Nanobody design against ABC-three component system middle component 6

The site on this Pseudomonadota protein posed a mixed chemical problem. Its largely helical surface set aliphatic and aromatic side chains beside acidic ones, so a binder had to cover nonpolar patches without stranding carboxylates away from water or a polar partner. All structures and binding outcomes here came from a structure prediction model, and none was measured.

Target sequence: MLPSPGCDPEINVVVLGAKILKKISSEDIEVDWLLEVFSLEVGVSVDHIILCIDWLYMIGAVYIDGERIRAYEIN

Starting nanobody: QVQLVESGGGLVQAGGSLRLSCAASGIDISFYFMAWYRQDPGKQRALVARIEVDGITNYDDSVKGRFTISRDNAKNTVHLQMNSLKPEDTAVYYCNAERVLLKEDYWGQGTQVTVSS

Residues are numbered sequentially along each chain, without an antibody numbering scheme. Mutations are always in the nanobody, and target residues are marked as such. Each trial was built on and compared with the reference, the best design up to that point.

Trial 1. Leu101Ser was predicted to diminish binding sharply. In CDR3, the leucine had rested against target Val31 and Ile53 while its backbone hydrogen-bonded to target Asp54. The variant could not be placed reliably, probably because a small, polar serine covered that nonpolar patch poorly.

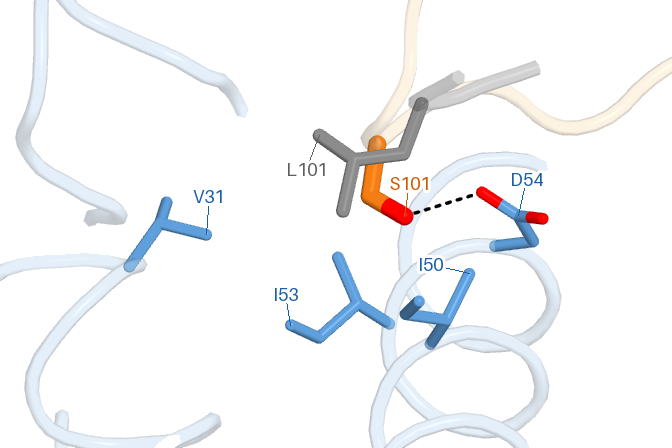
Leu101Ser beside target Val31, Ile50, Ile53 and Asp54, with the old side chain gray, the new one orange and target residues blue. Here and below, any dashes link polar atoms that lie close in one sampled model; the text follows the consensus of the predictions, so the two can differ.

Trial 2. Phe33Pro + Gly55Asn + Arg99Lys gave a far poorer predicted binder, with no dependable pose. Phe33 in CDR1 had lain against target Asp54 and Met58, while Arg99 in CDR3 had formed a salt bridge with target Asp47 and touched target Ile50. Gly55 in CDR2 had no steady partner. Losing the ring or reshaping the cation could each have mattered.

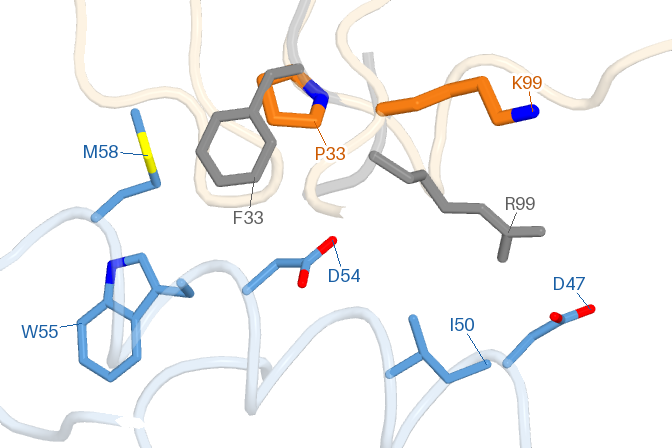
Phe33Pro and Arg99Lys overlaid on the reference pose, near target Asp47, Ile50, Asp54 and Met58.

Trial 3. With Ser30Leu + Phe33His + Leu101Ile, the modelled interaction got much weaker and its geometry became uncertain. Ser30 in CDR1 had only grazed target Leu51. The other mutations altered established contacts, making one ring more polar and moving the leucine's branch point, but their effects could not be separated.

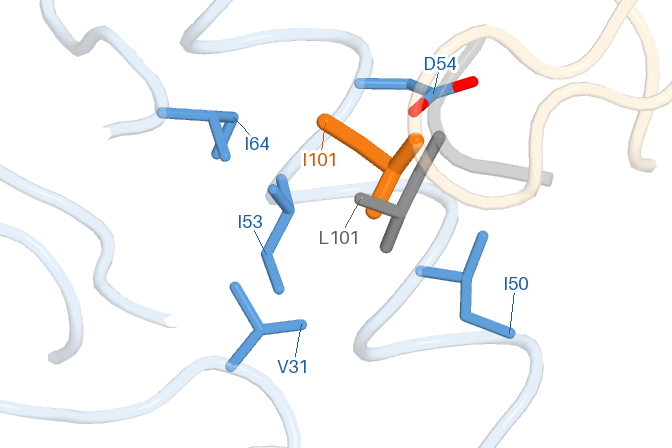
Leu101Ile near target Val31, Ile50, Ile53 and Ile64.

Trial 4. Phe31Thr was predicted to destabilize the complex severely. This CDR1 ring had spanned target Asp47, His48 and Leu51, and no convincing pose remained without it. Threonine was probably too small to cover the same stretch of helix.

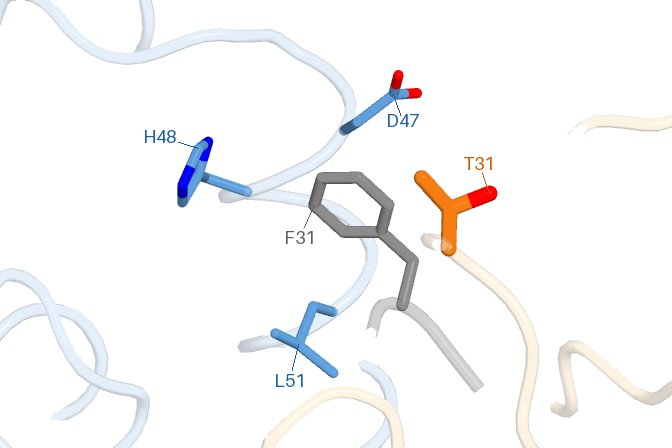
Phe31Thr beside target Asp47, His48 and Leu51.

Trial 5. Asp54Tyr + Leu101Val left predicted binding about the same and was not kept. In CDR2, the nanobody's Asp54 had hydrogen-bonded to and leaned on target Trp55, whereas the tyrosine met target Val13. Val101 kept the backbone bond and target Ile53, exchanging target Val31 for Tyr57 and Ile64. The pose shifted, separating Val53 from target Trp55 and loosening Val100's packing on target Asp54, so gains and losses may have cancelled.

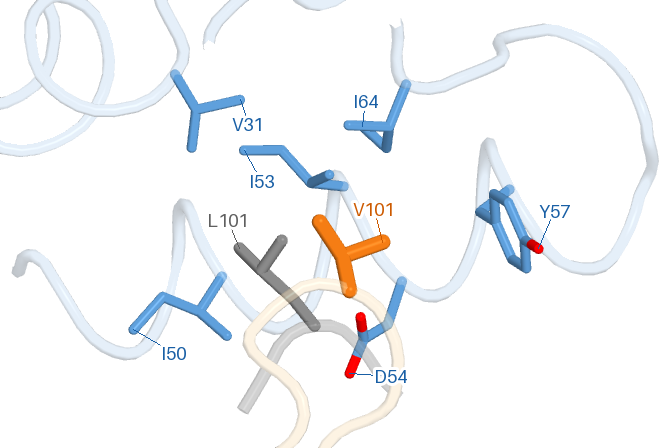
Leu101Val among target Val31, Ile53, Asp54, Tyr57 and Ile64.

Trial 6. Val53Ile + Gly55Ser + Leu102Val was far inferior by the score and yielded no trustworthy pose. Val53 in CDR2 had nestled against target Val13, Leu51 and Trp55, and Leu102 in CDR3 against target Ile50. Crowding at 53, lost flexibility at 55 and shorter reach at 102 were all possible causes.

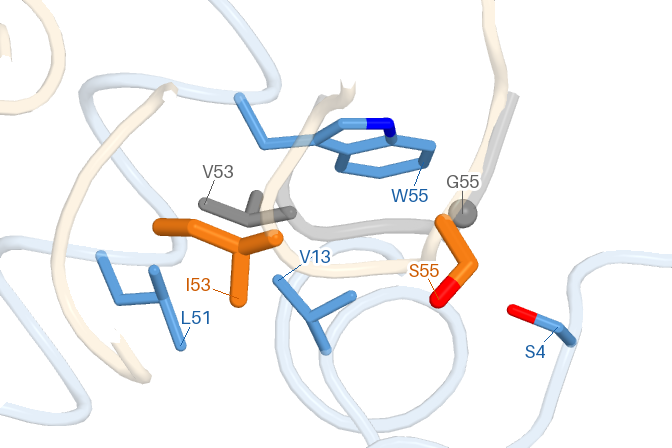
Val53Ile and Gly55Ser overlaid on the reference pose, near target Val13, Leu51 and Trp55.

Trial 7. Asp54Tyr + Leu101Gly made a much poorer predicted binder that could not be positioned with confidence. It differed from the trial 5 variant only in having glycine for valine at 101. That pointed to a need for a nonpolar side chain against target Ile53, although glycine may also have loosened the loop.

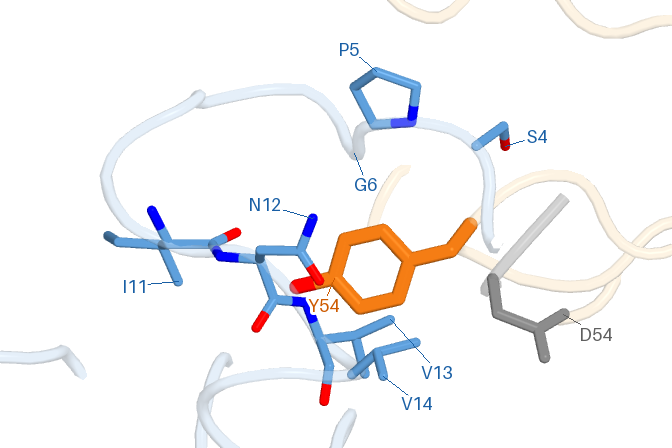
Asp54Tyr overlaid on the reference pose, near target Ile11, Asn12, Val13 and Val14.

Trial 8. Leu102Lys was predicted to diminish binding greatly. The leucine had covered target Ile50, and the variant had no settled pose. Lysine's slender, flexible chain may have been a poor substitute in that contact.

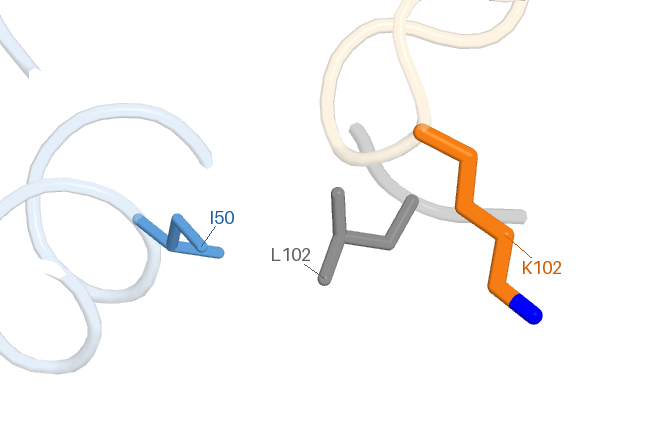
Leu102Lys next to target Ile50.

Trial 9. Leu101Phe made the modelled interaction far weaker, leaving no reliable pose. Nonpolar character alone was evidently insufficient against target Val31 and Ile53, where a rigid ring was probably too bulky or the wrong shape.

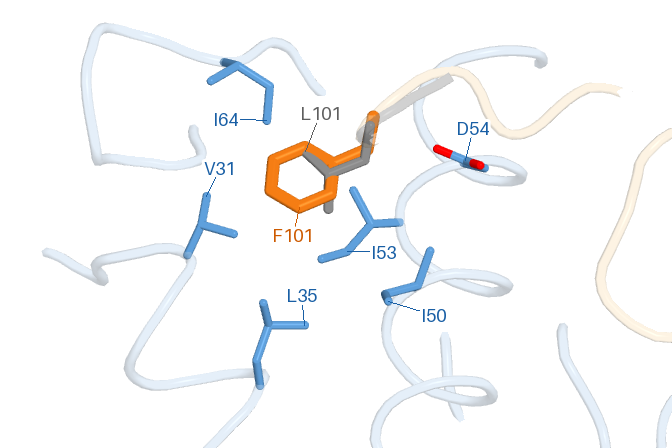
Leu101Phe among target Val31, Leu35, Ile50, Ile53 and Ile64.

Trial 10. Glu98Leu was predicted to boost binding and became the reference. Neither side chain at this CDR3 position touched the target steadily, but Phe33 gained contact with target Trp55. The effect seemed indirect, perhaps through loop shape or the removal of a negative charge near an acidic site.

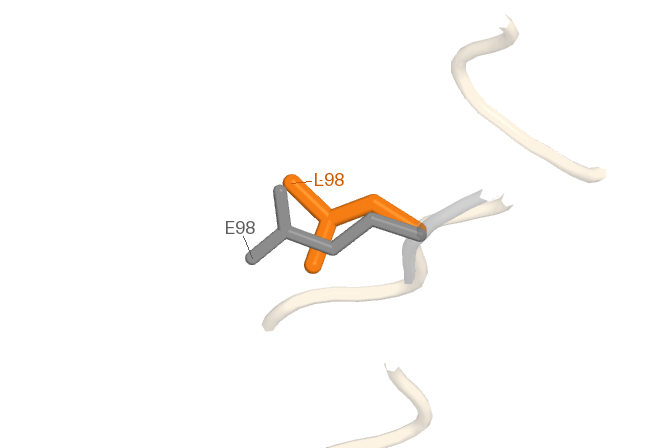
Glu98Leu, with no target residue close enough to be drawn.

Trial 11. Ser30Gln + Val53Ala + Leu102Arg produced a better predicted binder, and all three were carried forward. Gln30 still only brushed target Leu51. Ala53 held target Leu51 but let go of target Val13 and Trp55, and Arg102 remained on target Ile50. These contacts did not explain the gain. Given trial 8, either arginine suited position 102 better than lysine or the accompanying mutations compensated.

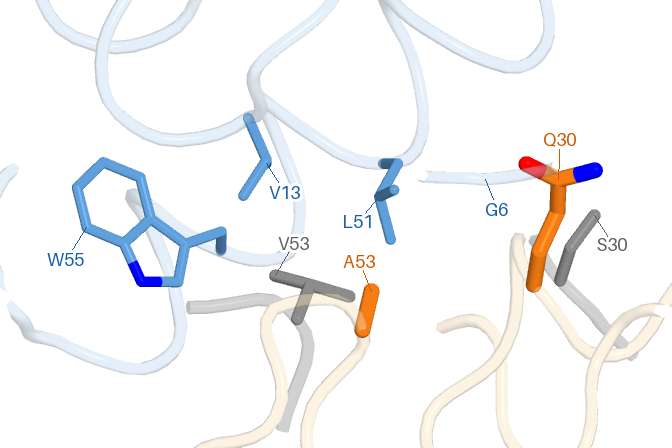
Val53Ala and Ser30Gln near target Val13, Leu51 and Trp55.

Trial 12. Phe31Asn + Arg99Ser + Leu101Ser was predicted to destabilize the complex heavily, and no credible pose emerged. Small polar residues replaced the ring on target Asp47 and His48, the salt bridge to target Asp47, and the leucine that by then touched target Val31, Ile50 and Ile53. Leu101Ser alone had already been very costly.

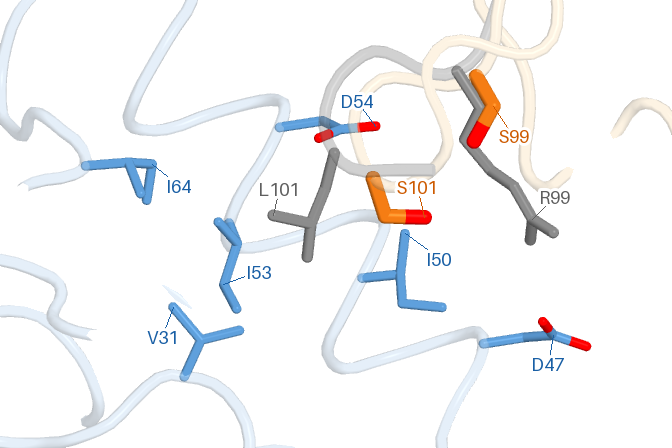
Leu101Ser and Arg99Ser overlaid on the reference pose, near target Val31, Asp47, Ile50 and Ile53.

Trial 13. Phe31Ala was markedly inferior by the score. Alanine still touched target Asp47 but no longer reached target His48. Together with trial 4, this suggested that the position needed a large side chain.

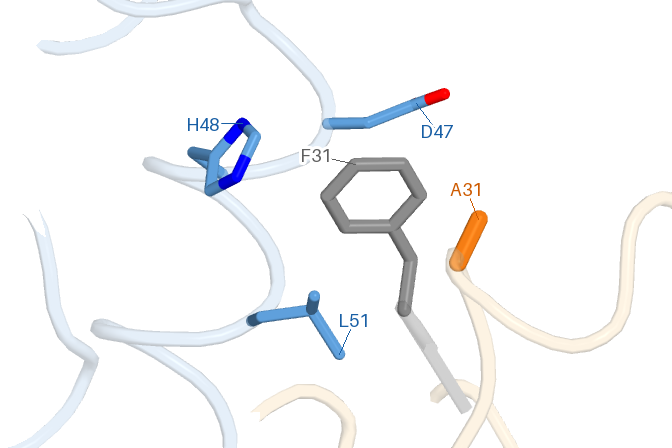
Phe31Ala beside target Asp47, His48 and Leu51.

Trial 14. Under Phe31Tyr + Leu101Glu + Arg102Trp, the modelled interaction weakened drastically and the pose was unresolved. The mutations added a hydroxyl to the ring on target His48, a carboxylate at the nonpolar patch beside target Asp54, and bulk at target Ile50. The carboxylate was a plausible cause but was not tested alone.

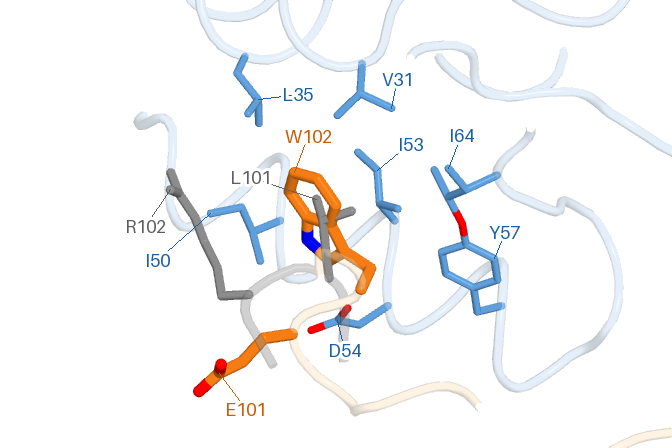
Leu101Glu and Arg102Trp near target Val31, Ile50, Ile53 and Asp54.

Trial 15. Asp54Glu + Asn58Ile, both in CDR2, was predicted to stabilize the complex and became the reference. The aspartate had by then only skimmed target Val13, Val14 and Trp55. Glu54 lay near the like-charged target Glu10, and position 58 had no steady contact before or after. Neither explained the gain, which may have come from repacking nearby: Ile56 reached target Trp55, and Phe33 met target Leu51 as Ala53 left it.

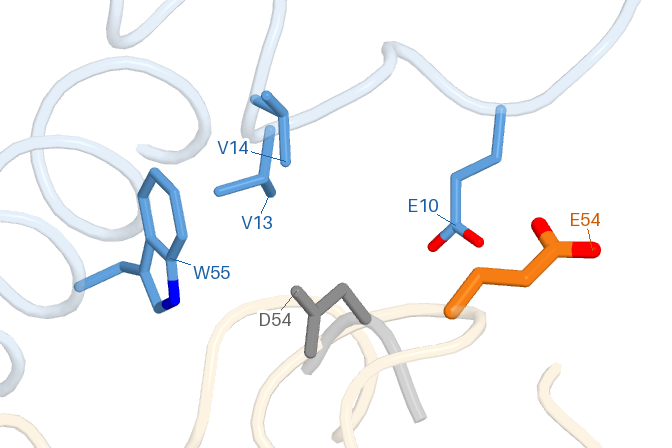
Asp54Glu near target Glu10, Val13, Val14 and Trp55.

Trial 16. Glu54His + Val100His + Leu101Tyr was a far poorer predicted binder and lacked a clear pose. Val100 in CDR3 had lain against target Asp54, Tyr57 and Met58, and Leu101 against target Val31, Ile50, Ile53 and Ile64. Rings at both positions may have crowded the site, echoing trial 9 and masking any benefit from removing the charge near target Glu10.

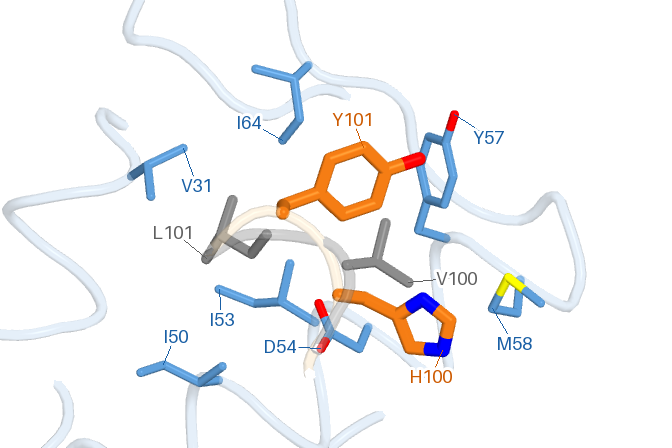
Leu101Tyr and Val100His overlaid on the reference pose, near target Ile53, Asp54, Tyr57 and Met58.

Trial 17. Tyr32Phe + Arg99Asn was predicted to diminish binding. Position 32 in CDR1 lost a faint contact with target Leu51. Asn99 gave up the salt bridge to target Asp47 and only grazed target Ile50 and Asp54. Arg102 took over that salt bridge, which may have softened the loss.

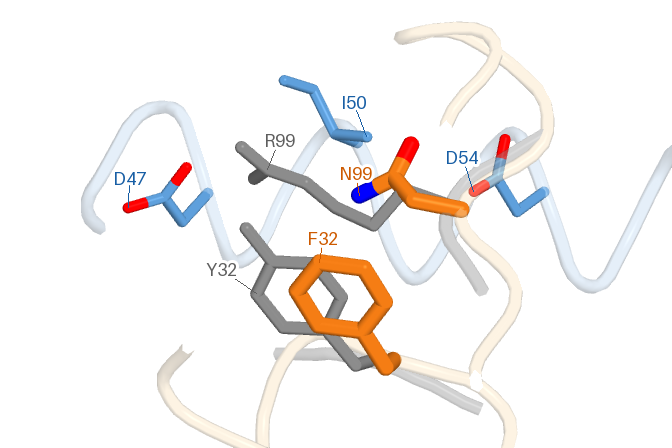
Arg99Asn and Tyr32Phe, with target Asp47, Ile50 and Asp54.

Trial 18. Val100Pro left the modelled interaction essentially unchanged and was not kept. Proline, which has no backbone NH, lost the hydrogen bond to target Asp54 but still rested against that residue. Contacts with target Tyr57 and Met58 also disappeared. A stiffer loop may have compensated, though the contacts alone did not explain the tie.

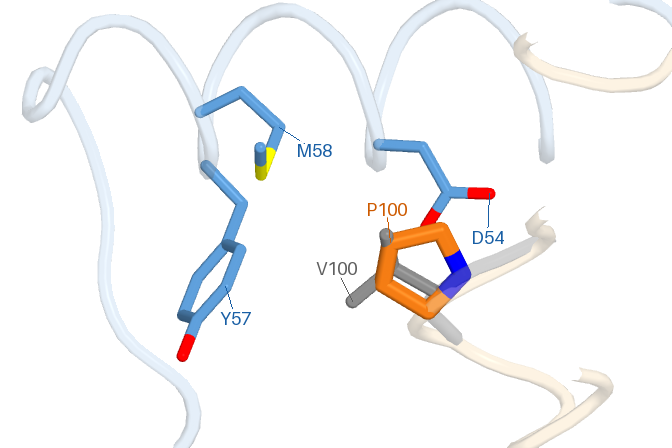
Val100Pro beside target Asp54, Tyr57 and Met58.

The best design came from trial 15 and carried Ser30Gln + Val53Ala + Asp54Glu + Asn58Ile + Glu98Leu + Leu102Arg. It was a far better predicted binder than the starting nanobody, with a confidently modelled interface.

Final nanobody: QVQLVESGGGLVQAGGSLRLSCAASGIDIQFYFMAWYRQDPGKQRALVARIEAEGITIYDDSVKGRFTISRDNAKNTVHLQMNSLKPEDTAVYYCNALRVLRKEDYWGQGTQVTVSS

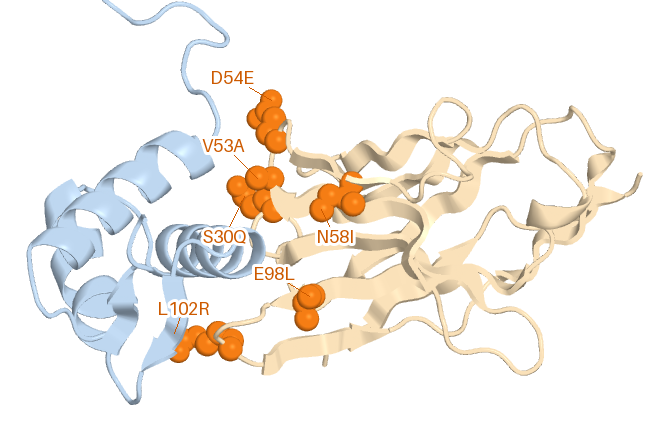
The whole final complex, with the target pale blue, the nanobody pale orange and side chains that differ from the start as orange spheres.

The predictions favored a medium-sized aliphatic side chain at 101, with leucine filling the patch of target Val31, Ile50, Ile53 and Ile64 while its backbone bonded to target Asp54. They also favored phenylalanine at 31, over target Asp47 and His48. Phe33 covered target Leu51, Asp54, Trp55 and Met58, helped at Trp55 by Ile56, although it was never mutated alone. Arginines answered the acidic residues, with Arg99 pairing with target Asp47 and framework Arg71 with target Glu10.

Position 100 accepted valine or proline, and the improvements came from mutations around the central contacts, with only Glu98Leu tested alone. The changes to avoid, by these predictions, were small side chains at 31, serine, glycine or an aromatic ring at 101, and lysine at 102, even though arginine fitted there in the best design.